Fitting a minibinder to a mixed surface on DinB

A site that combines exposed backbone, hydrophobic side chains and charged loops poses several chemical problems at once: a binder must cover the nonpolar surface while finding partners for the polar groups it shields from water. The site considered here, on the bacterial damage-inducible protein DinB, had this character, with glycine, tryptophan and leucine beside loops bearing glutamate and lysine.

The target sequence was: MTDREFLEQLVGYEVWANEQWLGTLGRFKDRARAEGVMRHIVGCYNGWLGLVAEWEGKPHEELDLEADMKDLLRRWRAVVQTRELDEVVEFTGGKGNKRRLAVRELVHHVLNHGSYHRGHLRGLAEAEGLADFPETDSLYYFIPRRSENLD

The starting minibinder, 91 residues long, was: GKYKKAKTPEEQEEYIEELRKEYEELEEEFEKLNEDGLEELIEKVAELLDEVDGFLDFVEEMGADPEVIEQVKEVRKQVRILLNHLYALRP

The two are predicted to dock like this:
Amino acid sequence: MTDREFLEQLVGYEVWANEQWLGTLGRFKDRARAEGVMRHIVGCYNGWLGLVAEWEGKPHEELDLEADMKDLLRRWRAVVQTRELDEVVEFTGGKGNKRRLAVRELVHHVLNHGSYHRGHLRGLAEAEGLADFPETDSLYYFIPRRSENLD
Amino acid sequence: GKYKKAKTPEEQEEYIEELRKEYEELEEEFEKLNEDGLEELIEKVAELLDEVDGFLDFVEEMGADPEVIEQVKEVRKQVRILLNHLYALRP
């Protein structure tokens, strides 16, 4: 399996994980806070895409969390499929400093950022005492999709 | 806003250049940004984007030259990419 093929699987994981948490948002007592975390996750897909694709992006405040999540991740899959993964891109970081990342590292950041903040959602769910909230650790995605585990 | 004064092609081209200068100044402000300035910069870039969106609506409604409309769209693209990037840099 090539690095591109694996990165595409990670985009598939990202969609799967987000769909479960989006489906859980209505169960939160503080739904606005949980939605804010999801908006930050989807906003990261939106905010980095303009640096690697010929596309303006979506208005951040008008993001449809489910539809735009799927569309933005489809566009990230296209970046994985078409860009030179070792190409270095330059950008200005949050403290004003020029930063450089390879395309593959930026893809990893965008996807790993989602897992980082879904951990925050898990913390919010635990603090509210929600039962049966999603388990989106990545092994739960890969185990049932590996033929050796099918009986 | 100020775009309402840009009624001739010359005035529109002058206003486009003003908007480009504002964008460049905000980019320079970004490059000098410290930890505490991100939210203030987001507000400034969002204000510029609102002005550019208003200008685009204005020139489209008055039937400005296609070249003018395309230049305004280019400025909007630059400003939106910057704003979206700033949102992605939030902790």

All structures and binding effects described here were computed, and none was measured. Each step tested one edit on the working design, the best sequence found up to that point. At the outset, the binder's third helix supplied most of the interface, while its first helix and the following loop met the target between T92 and K98.

Step 1, N34S in that binder loop, was predicted to be harmless and was not kept. Asparagine had only grazed target G94, and serine found no lasting partner. Binder E35 lost its salt bridge to target K95 at no evident cost.

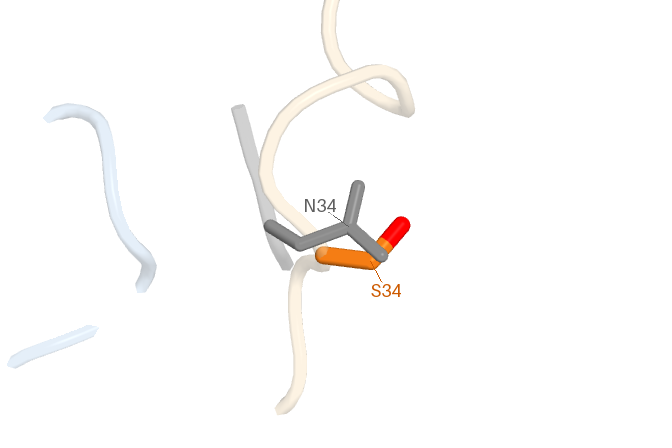
N34S is shown with the old side chain gray and the new one orange; target residues, blue in close-ups, are too distant to appear here. Each close-up shows one of several predicted models, with close polar atoms joined by dashes; a bond that most other predictions lack is treated as absent in the text.

Step 2, L33Q in the same loop, came out level in the prediction and was set aside. Leucine's faint contact with target G94, K95 and G96 gave way to a hydrogen bond between the backbones of glutamine and G96. Binder L89 lost contact with target G93, which may have offset any gain.

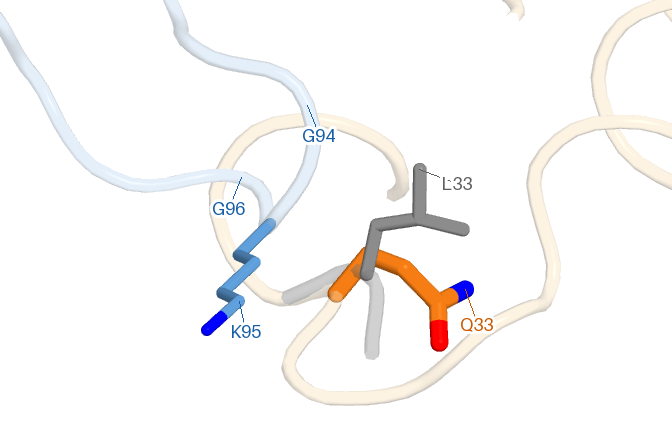
L33Q is shown with target G94, K95 and G96.

Step 3, N34G, came out ahead in the prediction and entered the working design. Where asparagine had brushed target G94, glycine formed a backbone hydrogen bond with the backbone of target K95. Glycine can adopt conformations that are costly for other residues. Since serine had not helped, that freedom probably mattered more than simply shortening the side chain.

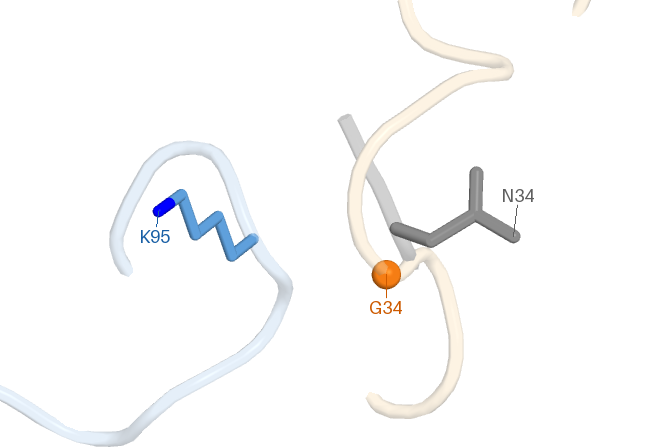
N34G is shown with target K95.

Step 4, E31K in the first helix, left the prediction essentially unchanged and was not retained. Glutamate had rested against target K98, whereas lysine only skimmed target T92 and G96. The contact with K98 therefore seemed to contribute little.

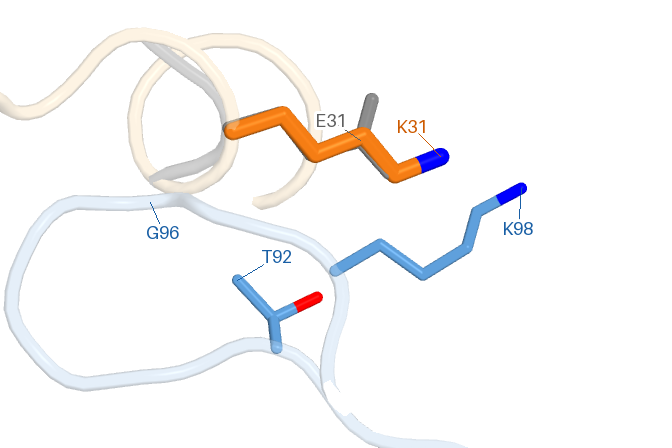
E31K is shown with target T92, G96 and K98.

Step 5, Y87Q in the third helix, underperformed badly in silico and was discarded. Tyrosine had lain against target H60 and E61 and hydrogen-bonded to E61; glutamine kept only the H60 contact. Farther along the helix, binder R76 lost its salt bridge to target E56, and binder I81 left target G50. The broad aromatic ring may have helped seat the whole helix.

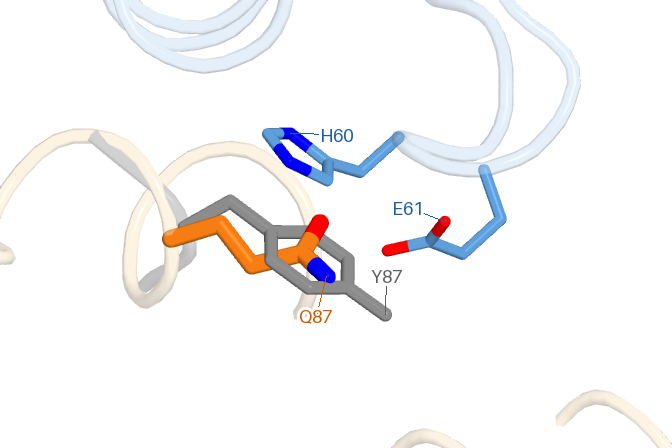
Y87Q is shown with target H60 and E61.

Step 6, H85F, also in the third helix, was predicted to be helpful and was carried forward. Histidine had touched target W48 and F91 and hydrogen-bonded to the backbone of target T92. Phenylalanine gave up that bond, kept both aromatic neighbours and added target L51, while binder I81 reached target W55. A nonpolar ring apparently suited this hydrophobic patch, even though binder A88 and L89 lost contact with W48.

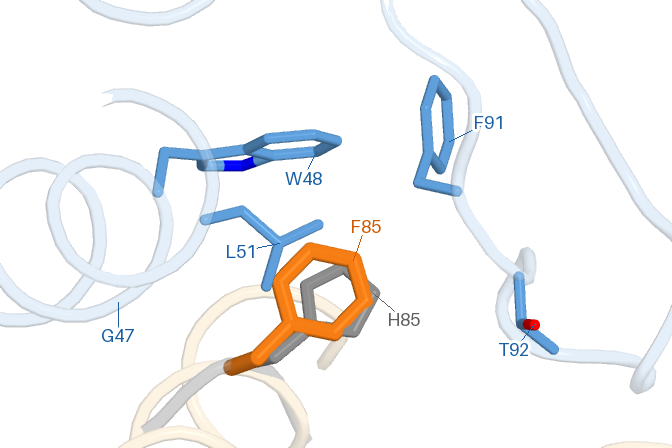
H85F is shown with target G47, W48, L51, F91 and T92.

In step 7, R80A in the third helix came out far behind in the prediction and was rejected. Arginine had formed a salt bridge with target E56 and leaned on target P59, and alanine reached neither. The bridge from binder R76 to E56 also disappeared, as did the contacts of binder I81 with target G50 and W55, suggesting that R80 anchored its neighbours too.

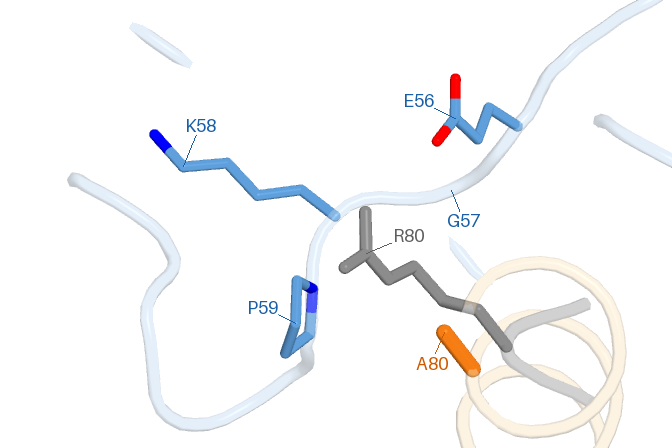
R80A is shown with target E56, G57, K58 and P59.

In step 8, R90L in the binder's C-terminal tail outperformed the working design in silico and was adopted. Both side chains made only glancing contact with target H40, so the local contacts did not explain the gain. Elsewhere, binder N84 gained hydrogen bonds to the backbone of target G57 and H60, and binder K77 settled against target E54. The benefit may have come indirectly, through the seating of the third helix.

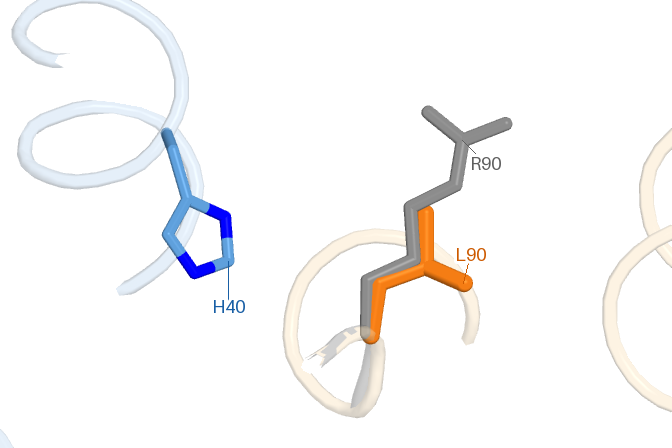
R90L is shown with target H40.

Step 9, F30I in the first helix, was predicted to be harmful and was dropped. Isoleucine touched target T92 as phenylalanine had, but the backbone bond between binder G34 and target K95 was lost. Replacing a flat ring with a branched side chain may have displaced the adjoining loop.

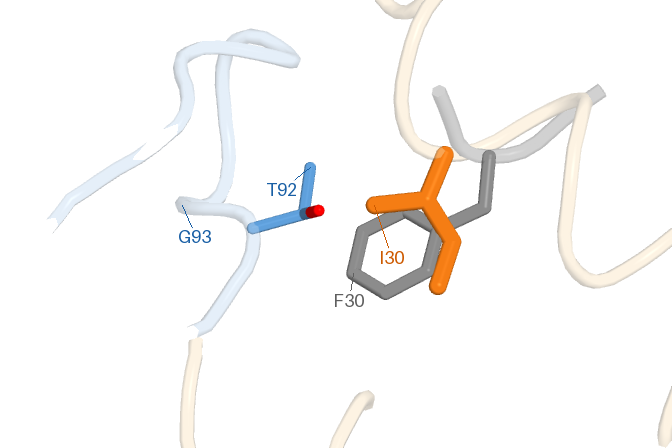
F30I is shown with target T92 and G93.

Step 10, A88G in the third helix, fell far behind in the prediction, so alanine stayed. It had sat against target G47, where the absence of a side chain lets a methyl group approach closely. Glycine made a backbone hydrogen bond to target W48 instead, while binder R76, K77 and I81 lost their respective links to target E56, E54 and G50. Both the missing methyl group and glycine's poor helix-forming tendency could have contributed.

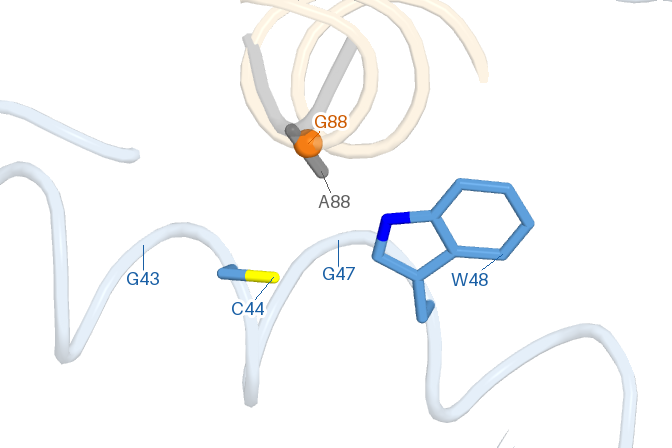
A88G is shown with target G43, C44, G47 and W48.

In step 11, K73N in the third helix underperformed in silico and was not kept. Neither residue had a stable contact with the target, yet binder K77 and I81 lost contact with target E54, and binder N84 lost its bond to target G57. The cause was unclear, although lysine may have supported the helix or supplied favorable charge near an acidic loop.

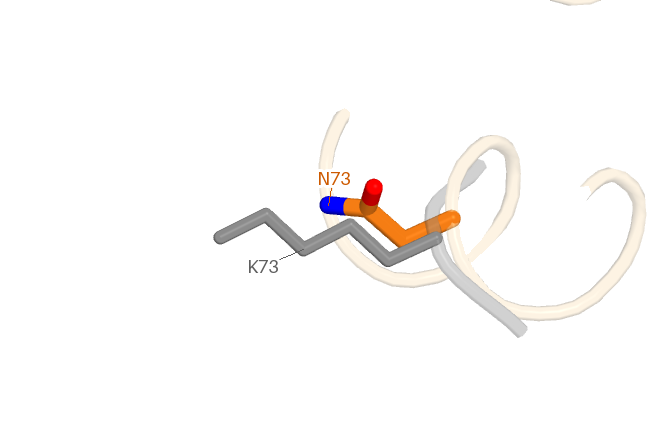
K73N is shown with no target residue near enough to draw.

Step 12, R80K, came out behind in the prediction, and arginine was retained. Lysine lay along target E56 through P59 and hydrogen-bonded to the backbone of G57, but neither it nor binder R76 formed a salt bridge with E56. The penalty was smaller than for alanine. Positive charge and length thus seemed to do part of the job, with arginine's forked guanidinium group better shaped to engage the carboxylate.

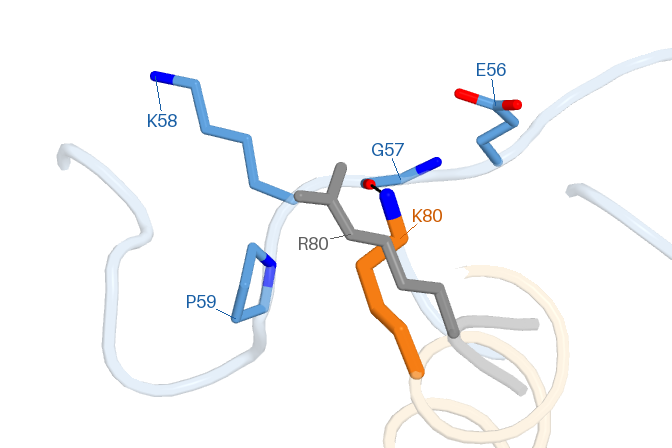
R80K is shown with target E56, G57, K58 and P59.

Step 13, L90T, was predicted to be harmless but offered no advantage, so leucine remained. Threonine, like leucine, merely brushed target H40. Their equivalence suggested that the earlier gain here owed more to removing arginine than to adding a hydrophobic side chain.

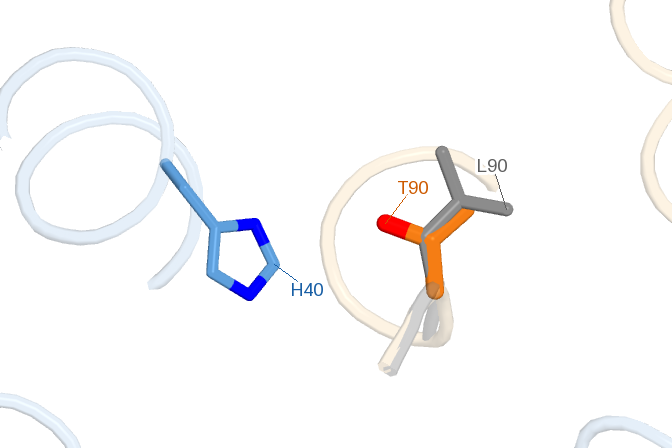
L90T is shown with target H40.

Step 14, R80E, was predicted to be very harmful and was discarded. Glutamate kept the contact with target P59 but lost the salt bridge to target E56, and binder R76 switched from E56 to target E62. Repulsion between the new carboxylate and E56 was a likely cause, consistent with the preference for positive charge seen with alanine and lysine.

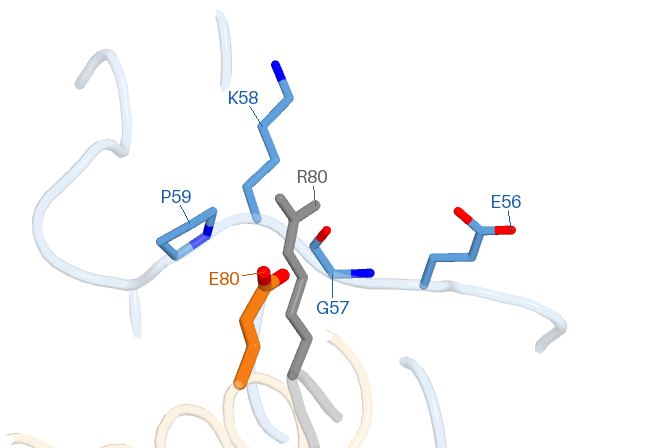
R80E is shown with target E56, G57, K58 and P59.

Step 15 applied E31K to the updated working design; it again came out level in the prediction and was left out. This time a salt bridge to target K98 was exchanged for slight contact with target T92 and G96. Unlike the pairing at binder position 80, this one appeared dispensable.

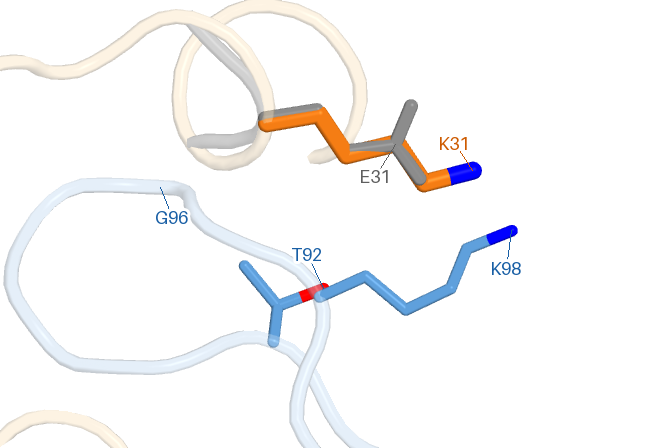
E31K is shown with target T92, G96 and K98.

Step 16, Y3W near the binder's N-terminus, made no appreciable difference in silico and was not adopted. Neither ring engaged the target steadily, which probably explained the indifference.

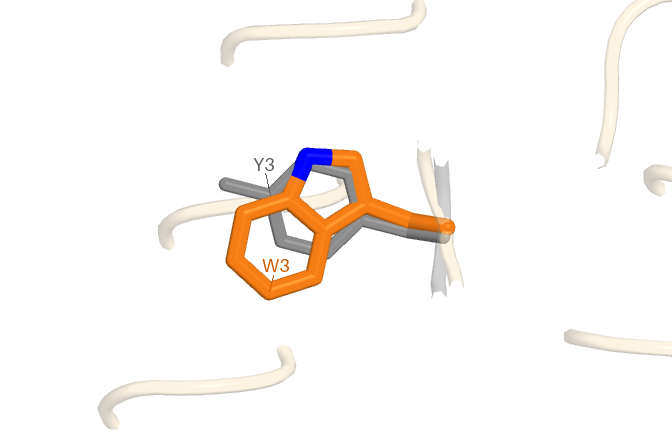
Y3W is shown with no target residue near enough to draw.

In step 17, F30H roughly matched the working design in the prediction, and phenylalanine stayed. Histidine preserved the contact with target T92 and added hydrogen bonds to the backbone of target T92 and G93, while binder F85 lost contact with target L51. Taken with the isoleucine result, this suggested that a flat ring mattered more here than hydrophobicity.

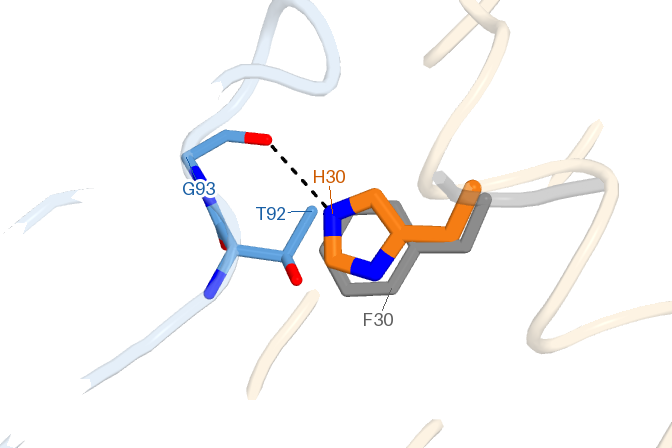
F30H is shown with target T92 and G93.

The best design overall was N34G+H85F+R90L, which came out far ahead of the start in the prediction and had a confidently modelled interface. Its sequence was: GKYKKAKTPEEQEEYIEELRKEYEELEEEFEKLGEDGLEELIEKVAELLDEVDGFLDFVEEMGADPEVIEQVKEVRKQVRILLNFLYALLP

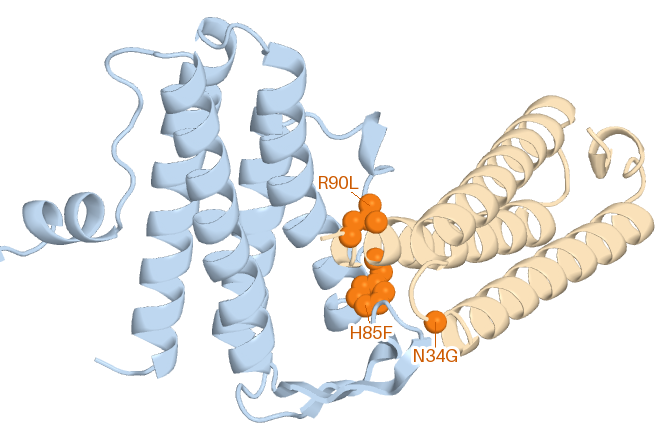
The final complex is shown with the target pale blue, the binder pale orange and the side chains changed by N34G+H85F+R90L as orange spheres.

The predictions favored a binder anchored by its third helix, with arginine at 80 to pair with target E56, phenylalanine at 85 against target W48, L51 and F91, tyrosine at 87 beside target H60, and alanine at 88 over target G47. Binder R76, K77, I81 and N84 added charged, hydrophobic and hydrogen-bonding contacts, although none was edited directly. Every large setback included the loss of both binder R76's bridge to target E56 and binder I81's contact with target G50.

Outside that helix, the predictions favored glycine at binder position 34 for backbone pairing with target K95, a flat ring at 30, and leucine or threonine over arginine at 90. They tolerated the edits tried at 3, 31 and 33. They disfavored isoleucine at 30, asparagine at 73 and lysine at 80, and weighed most heavily against glutamine at 87, glycine at 88, and removing or reversing the charge at 80.